The target is the actinomycete [ribosomal protein bS18]-alanine N-acetyltransferase: MIEFRELTVGDAAAAAAIEAVLFAGDNPWSEAAFRSEIAAPHTFYLGAFEAGQMLGYAGLAMLGPRDDPEFEIHTIGVDPEQQGRGLGRALMDQMMHTADLMDGPVYLEVRVDNEPAIALYKRFEFFTAGVRKNYYQASGMDAYTMTRPRKSERV

The starting design is a 76-residue minibinder: RSFRRYDPYGADEAMVLFFRFLFFLTQNYPEFSEKVIEGNPDREELFELLRAFAEESGLSEEEYESLRELVERYLR

Modelled complex:
């Protein structure tokens, strides 16, 4: 049985361990960075767990002016051994549902060669809005900037 | 993964509570939250869930009142 729950700072080490595998060579976030992100008031971090083991995580930040909030996906990751189980989709679904409750757009950056993530984001109505060259300095990879329009602007 | 970090809500505690209340609805009351997105939630149920969130979160009276004002303004 897979449980989805909000992360606490005690979960930071597990998230950092998955992050280190997924983003090797692209300056993966440290445990300290995850502690800071999880504790921040304007972010919400969600995890997928099975028998007490973290399988994946995602973080959503609320940004922008008070009367027109925007959202940003700060990170989303699924343990490589747990991929193919729909976990990334389930994490995205909760975050996008919450953004829609506030009628807010969502932004993210993703490596141009990360085809599985790009496909996932397109299922959630993200479109490519631009390219940032050499965004990932360690690898030299470009990033797509992707935008999900607010709910009221989608038909 | 995003590298942008700007927090215009850093001093806006009511908006932070509102954001967290919406996640509370999404995680615990998915059918009700769908009615909120459609713009037609049962208002008695909405405020019952707001009180449940406030109790679970240990909100002060001032925090509850600020959050309630946002709920009334944005989840009509």
């Amino acid at each position: 049985m897979i449980e989805f729950r909000e992360l606490t700072v005690g979960d930071a080490a597990a998230a950092a361990a998955i992050e280190a595998v997924l983003f090797a060579g692209d300056n993966p976030w440290s445990e300290a960075a995850f502690r800071s992100e999880i504790a921040a008031p304007h972010t919400f971090y969600l995890g997928a767990f099975e028998a007490g083991q973290m399988l994946g995580y995602a973080g959503l930040a609320m940004l922008g002016p008070r009367d027109d909030p925007e959202f940003e996906i700060h990170t989303i990751g699924v343990d490589p051994e747990q991929q193919g189980r729909g976990l990334g989709r389930a994490l995205m679904d909760q975050m996008m549902h919450t953004a829609d409750l506030m009628d807010g757009p969502v932004y993210l950056e993703v490596r141009v060669d990360n085809e599985p993530a790009i496909a996932l984001y397109k299922r959630f109505e993200f479109f490519t809005a631009g390219v940032r060259k050499n965004y990932y300095q360690a690898s030299g990879m470009d990033a797509y900037t992707m935008t999900r329009p607010r709910k009221s602007e989608r038909v | 993964r995003s590298f942008r970090r700007y927090d215009p809500y850093g001093a806006d505690e009511a908006m932070v509570l509102f954001f967290r209340f919406l996640f509370f609805l999404t995680q615990n009351y998915p059918e009700f939250s769908e009615k909120v997105i459609e713009g037609n939630p049962d208002r008695e149920e909405l405020f019952e869930l707001l009180r449940a969130f406030a109790e679970e979160s240990g909100l002060s009276e001032e925090e509850y009142e600020s959050l309630r004002e946002l709920v009334e303004r944005y989840l009509r």

The binder's first helix lies across a largely hydrophobic target surface that includes F44, L60, M62 and M102. Its second helix meets target H97 and L101, while its opening loop reaches toward target E19, H74 and Y135. All structures and binding effects described here are computed predictions, not measurements. Each candidate is made from, and compared with, the best design so far, called the template.

What happens with D7→T, in the opening loop, where the aspartate hydrogen bonds to target H42 and rests against it? The substitution is predicted to be harmless, and the template stays. Threonine finds no lasting partner, which suggests that the hydrogen bond is dispensable.

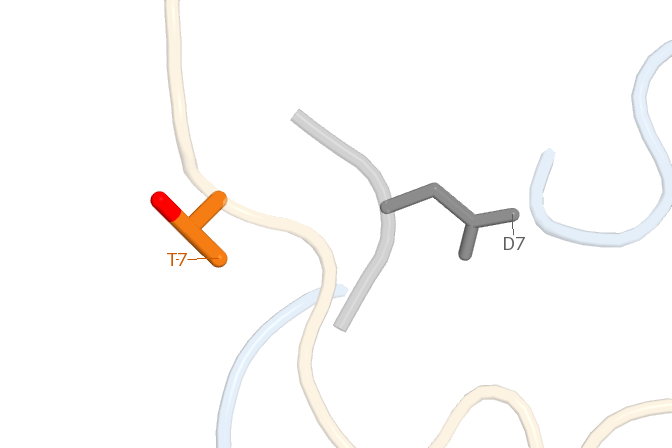
D7→T is overlaid with the old side chain in gray and the new in orange; target residues, otherwise blue, are too distant to appear. Throughout, dashed lines are the polar contacts of just the one model drawn; the text goes by what most predictions agree on, which may be fewer bonds.

How does F19→Y fare, given that this first-helix phenylalanine nestles among target H42, T43, F44, L60, M62 and F71? It is predicted to impair binding severely. The binder can no longer be placed reliably, so its new contacts are unknown. Plausibly, this snug, mostly nonpolar pocket has neither room nor a partner for a hydroxyl.

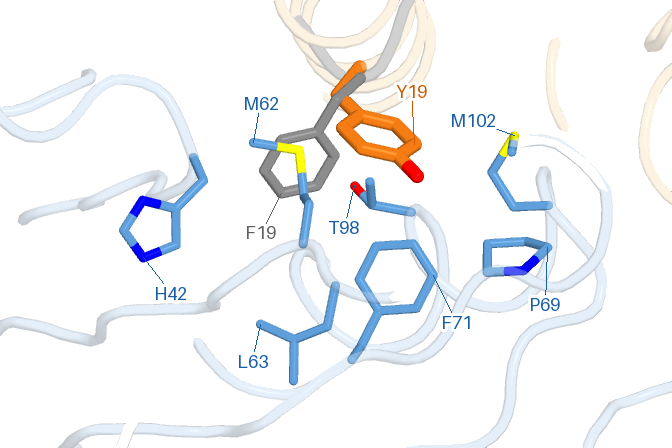
F19→Y is shown with target H42, M62, F71 and T98.

What about F3→Y, F18→H and F19→W together, where F3 touches target Y135, F18 touches target M102 and F19 fills its pocket? The combination is predicted to be very harmful, and no trustworthy pose emerges. Tryptophan may be too bulky, or histidine too polar beside methionine, but the effects cannot be separated.

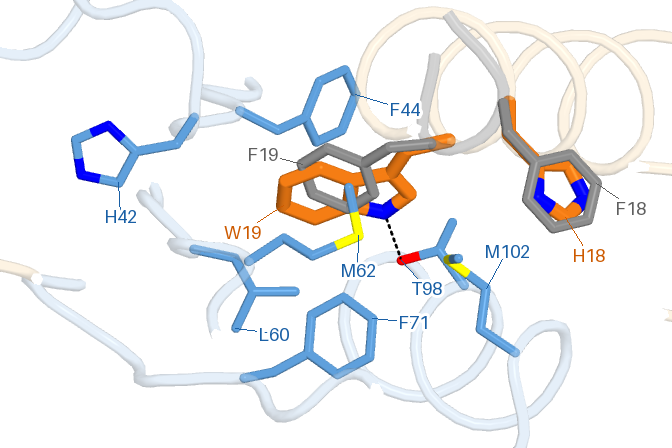
F19→W and F18→H are shown with target F44, L60, M62 and M102.

Binder Q27 lies against target F44, and binder L75, in the fourth helix, grazes target L101. What follows from Q27→F with L75→N? The pair is predicted to impair binding. The new ring reaches target F44, L46 and Q94, while the asparagine holds no stable contact. Either the ring fits awkwardly or losing leucine may unsettle the binder's own packing.

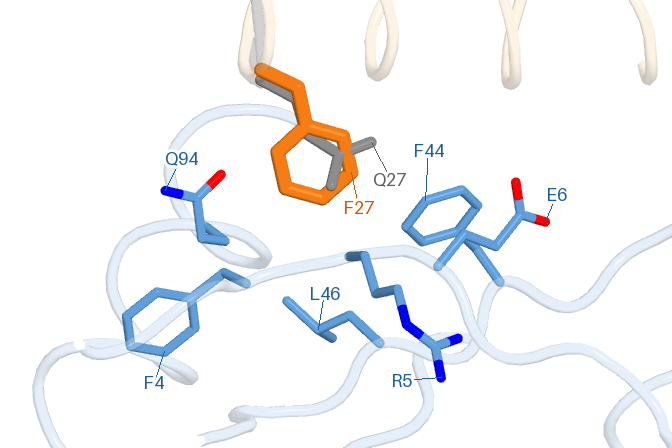
Q27→F is shown with target F4, F44, L46 and Q94.

What does D7→F do, putting a ring in place of the hydrogen bond to target H42? It is predicted to leave binding about the same and is not kept. Phenylalanine only brushes the histidine, so there seems to be no pocket here to reward a hydrophobic group.

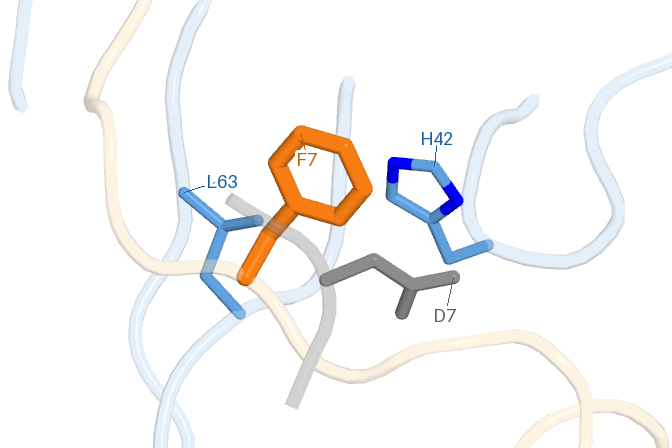
D7→F is shown with target H42 and L63.

On the first helix, binder V16 touches target P41. How does V16→Y turn out? It is predicted to improve binding, and this candidate becomes the template. Tyrosine lies against both P41 and H42 of the target, probably covering surface that valine is too short to reach. Elsewhere, binder Q27 gains a hydrogen bond to target Q94, while binder D7 loses its bond to target H42.

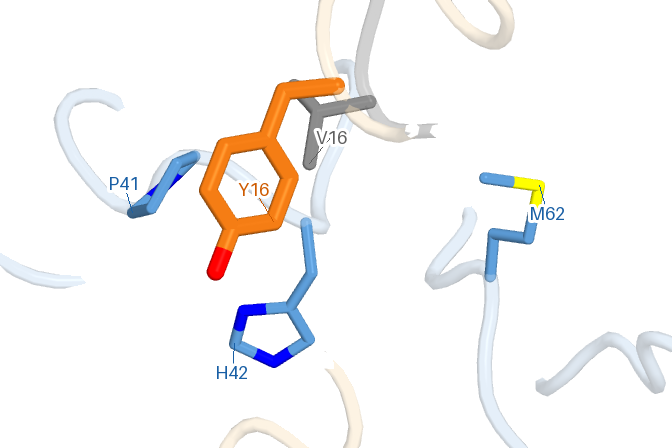
V16→Y is shown with target P41, H42 and M62.

And Y16→W, which exchanges the ring resting on target P41 and H42 for a larger one? This is predicted to impair binding greatly. Tryptophan hydrogen bonds to the backbone of target P41 and touches H42, T43, F44 and M62, but binder P8 and Y9 lose contacts with target L63 and M62. The larger ring may make room for itself at the loop's expense.

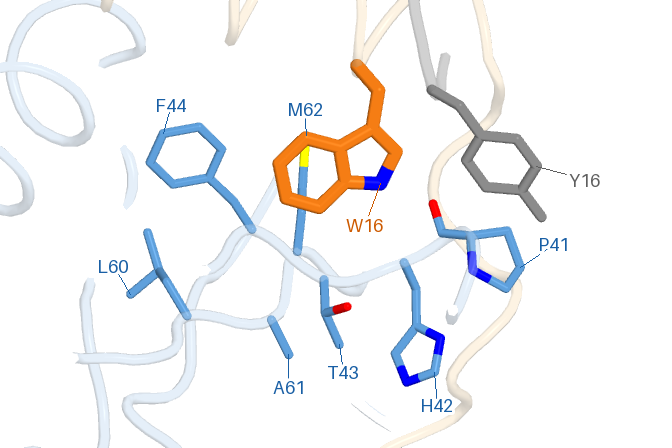
Y16→W is shown with target P41, H42, F44 and M62.

What comes of F19→I, in a pocket that now also includes target A61? The substitution is predicted to be very harmful. Isoleucine retains only target F44 and M62. Hydrophobicity alone seems insufficient, as a short, branched side chain cannot span the space that a phenyl ring fills.

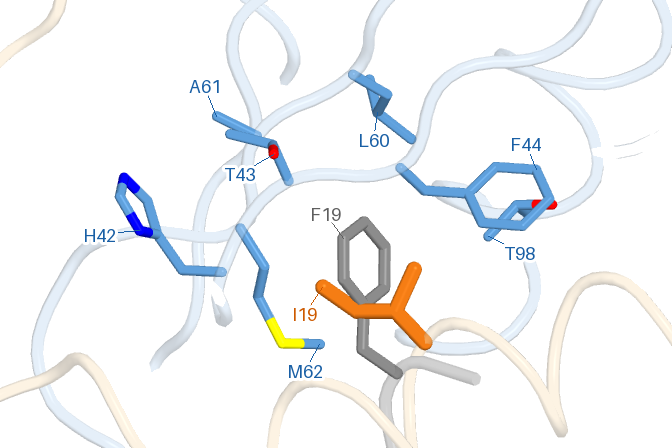
F19→I is shown with target H42, F44, L60 and M62.

Binder D7 rests on target H42, and binder F23, a helical turn beyond F19, sits against target F44, L60 and T98. What is the effect of D7→A with F23→L? Together they are predicted to impair binding sharply. Alanine has no lasting contact, leucine falls short of target L60, and binder F19 loses target L60 and A61. Since position 7 has tolerated other substitutions, the missing ring is the likelier cause.

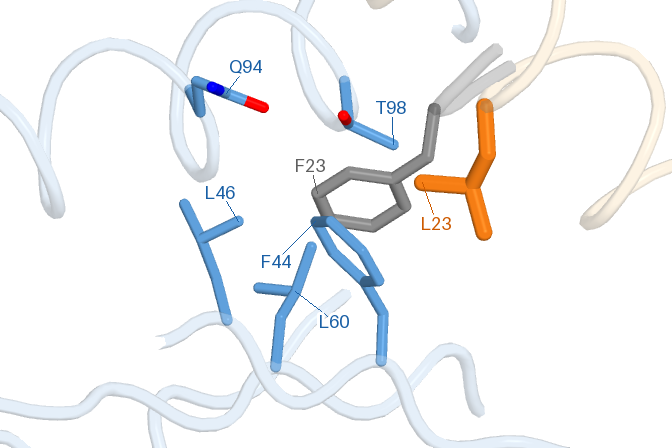
Binder F23→L is shown with target F44, L60 and T98.

How about F3→T with D7→N, where F3 now only skims target E72 and H74, and D7 leans on target H42? The pair is predicted to be harmless, and the template is unchanged. Threonine hydrogen bonds to target R132 and Y135, and asparagine stays on H42. The new bonds may do little more than replace bonds to water.

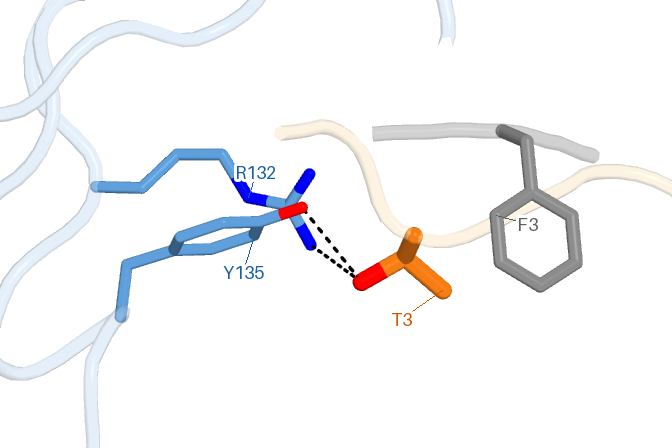
F3→T is overlaid beside target R132 and Y135.

In the loop, binder R4 touches target L63 and E72 and makes backbone hydrogen bonds to E72 and H74. What if R4→N accompanies F23→L, at the ring lying on target F44, L60 and T98? This is predicted to be very harmful. Asparagine has no steady partner, and binder positions 19 and 23 again lose target L60. The repeat points toward F23→L, although losing the arginine may contribute.

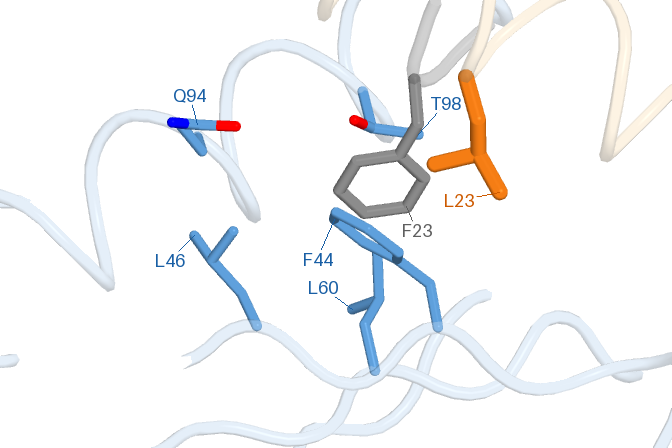
Binder F23→L is shown with target F44, L46, L60 and T98.

Binder S2 hydrogen bonds to target E72, so what does S2→N change? It is predicted to be neutral and is not carried forward. Asparagine sits loosely near target E109 and Y135, suggesting that the serine's bond is another one the loop can spare.

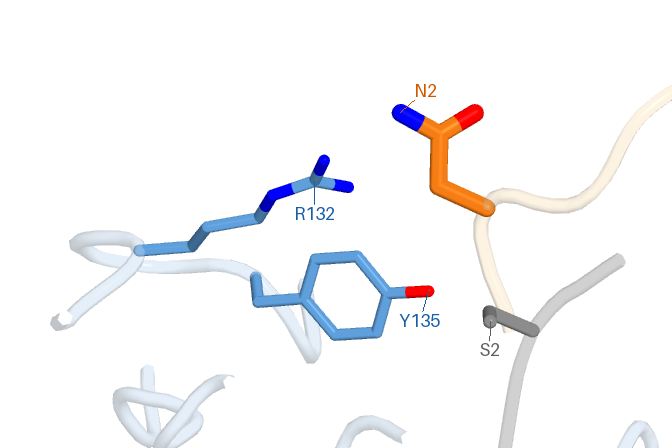
S2→N is overlaid beside target R132 and Y135.

How do D7→N, Q27→D and E34→R fare, when the old residues respectively touch target H42, hydrogen bond to target Q94 and graze target H97? They are predicted to impair binding. Asparagine keeps H42, aspartate touches Q94 without the hydrogen bond, and arginine finds no stable partner. A short, charged residue at position 27 may suit the nearby hydrophobic surface poorly, though this candidate does not isolate it.

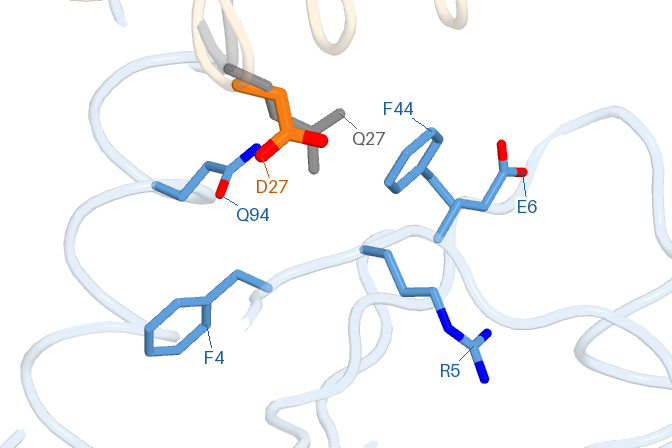
Q27→D is shown with target F4, E6, F44 and Q94.

Binder Y9 lies against target M62, L63 and R66 and bonds to the backbone of L63 and G64, while binder I37, on the second helix, meets target H97, D100, L101 and K151. What results from Y9→N with I37→V? The pair is predicted to be harmful. Valine keeps the same neighbors, whereas asparagine keeps only the bond to G64. Lost tyrosine packing is a plausible cause, but the smaller valine could also matter.

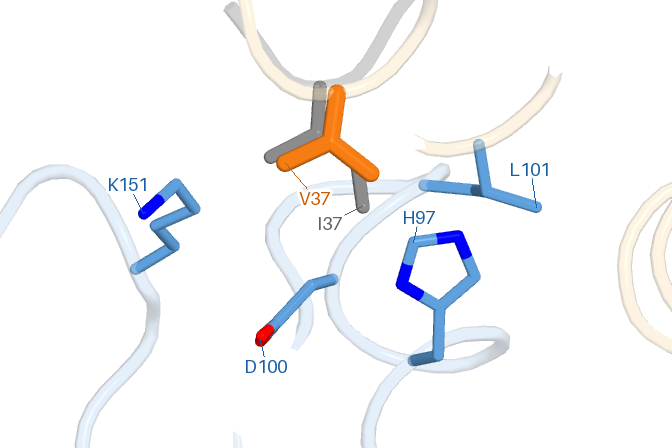
I37→V is shown with target H97, D100, L101 and K151.

What of Y74→E, on the fourth helix, where tyrosine bonds to the backbone of target R66 and touches D67 and M102? It is predicted to be harmless, and the template stays. Glutamate retains only target D67, so the tyrosine's contacts appear to be peripheral.

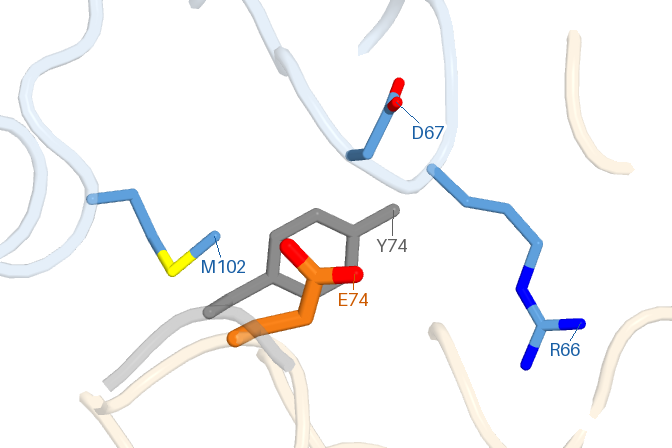
Y74→E is shown with target R66, D67 and M102.

With binder I37 among target H97, D100, L101 and K151, and binder L75 just reaching target L101 and M102, what do I37→L and L75→F bring? They are predicted to be helpful, and both enter the template. Leucine has the same partners as isoleucine, and phenylalanine merely brushes L101. These contacts do not explain the gain, though farther away binder R4 acquires a salt bridge to target E37.

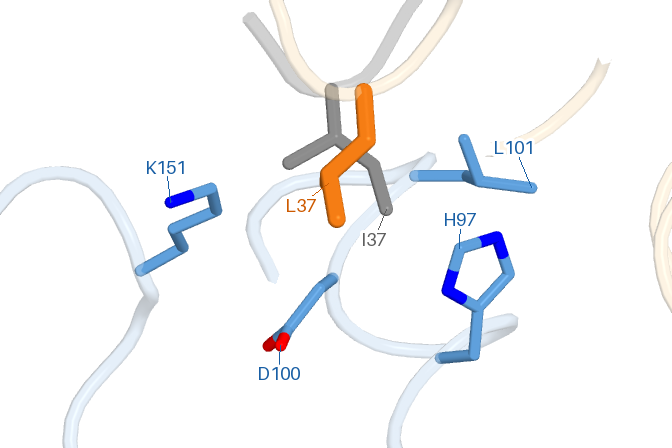
I37→L is shown with target H97, D100, L101 and K151.

Binder M15 touches target M62 and R66, and binder L70 also meets R66. Binder R20 forms a salt bridge with target E6, bonds to the backbone of P41 and T43, and rests on F44. Where do M15→F, R20→N and L70→V lead? The set is predicted to be neutral and is not adopted. Phenylalanine adds target P69 and M102, asparagine keeps only F44, and valine scarcely reaches R66. Extra packing may offset the lost polar bonds.

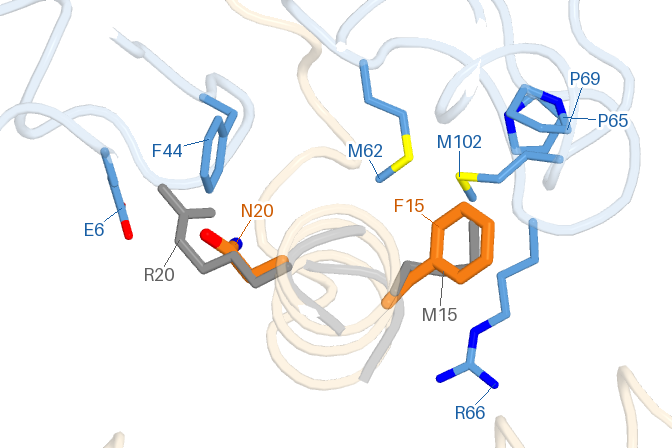
M15→F and R20→N are shown with target E6, F44, M62, R66 and P69.

Binder T26 touches target Q94 and H97 and hydrogen bonds to T98, binder Q27 bonds to target Q94, and binder R73 sits near the similarly positive target R66. What happens with T26→V, Q27→M and R73→E? They are predicted to improve binding, and the candidate becomes the template. Valine lies against target Q94, H97 and T98, methionine extends to target F4, R5, F44 and L46, and glutamate has no lasting contact. Broader nonpolar packing and relief of charge repulsion could both contribute.

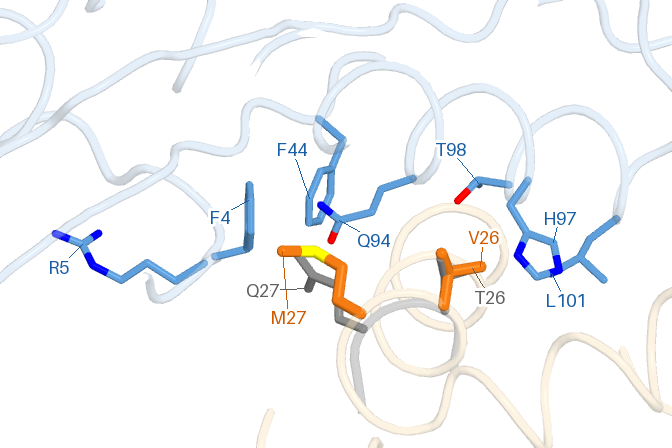
Q27→M and T26→V are shown with target F4, F44, Q94, H97 and T98.

How do R5→K and M15→H turn out, where binder R5 skims target E72 and binder M15 now touches target M62, R66, P69 and M102? They are predicted to be harmless, and neither is kept. Lysine grazes target H42, while histidine retains M62 and R66. Methionine, phenylalanine and histidine all reach that pair, which may be enough at this position.

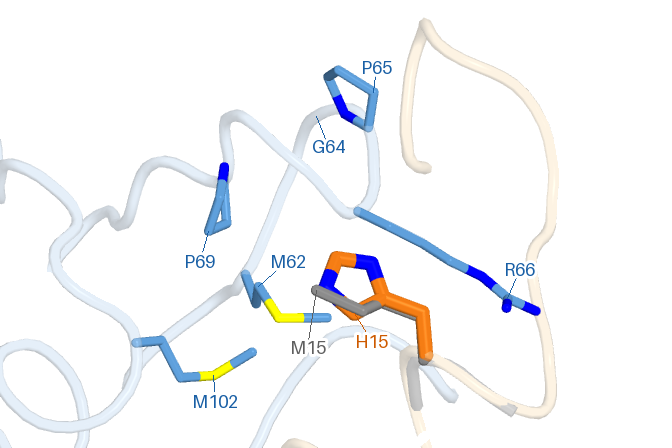
M15→H is shown with target M62, R66, P69 and M102.

The best design carries V16→Y, T26→V, Q27→M, I37→L, R73→E and L75→F, which together are predicted to improve binding greatly over the start, with a confidently modelled interface. Its sequence is: RSFRRYDPYGADEAMYLFFRFLFFLVMNYPEFSEKVLEGNPDREELFELLRAFAEESGLSEEEYESLRELVEEYFR

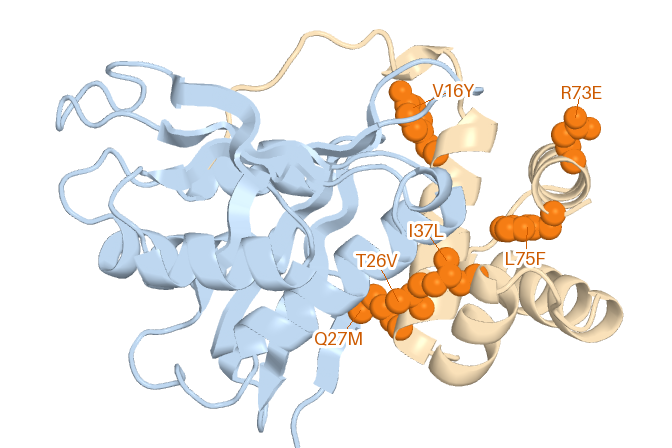
The final complex is shown with the target in pale blue, the binder in pale orange and the substituted side chains as orange spheres.

The predictions favor a binder anchored by its first helix, with phenylalanines at positions 19 and 23 over target F44 and L60. Position 16 does best with tyrosine against target P41 and H42, ahead of both the smaller valine and the larger tryptophan. Nonpolar V26 and M27 are favored along with removal of the positive charge at binder position 73, near target R66. Leucine at binder position 37, against target L101, is favored along with F75. The evidence supports these as groups, without singling out any member.

Binder loop positions 2 and 7 appear tolerant, as does position 74, and individual hydrogen bonds there seem to count for little. The predictions argue against giving binder F19 a hydroxyl or a branched aliphatic replacement, and against tryptophan at position 16. Less directly, they also disfavor tryptophan at 19, shrinking binder F23 or Y9, and aspartate at 27. Above all, they favor side chains that fit the central hydrophobic surface without displacing their neighbors.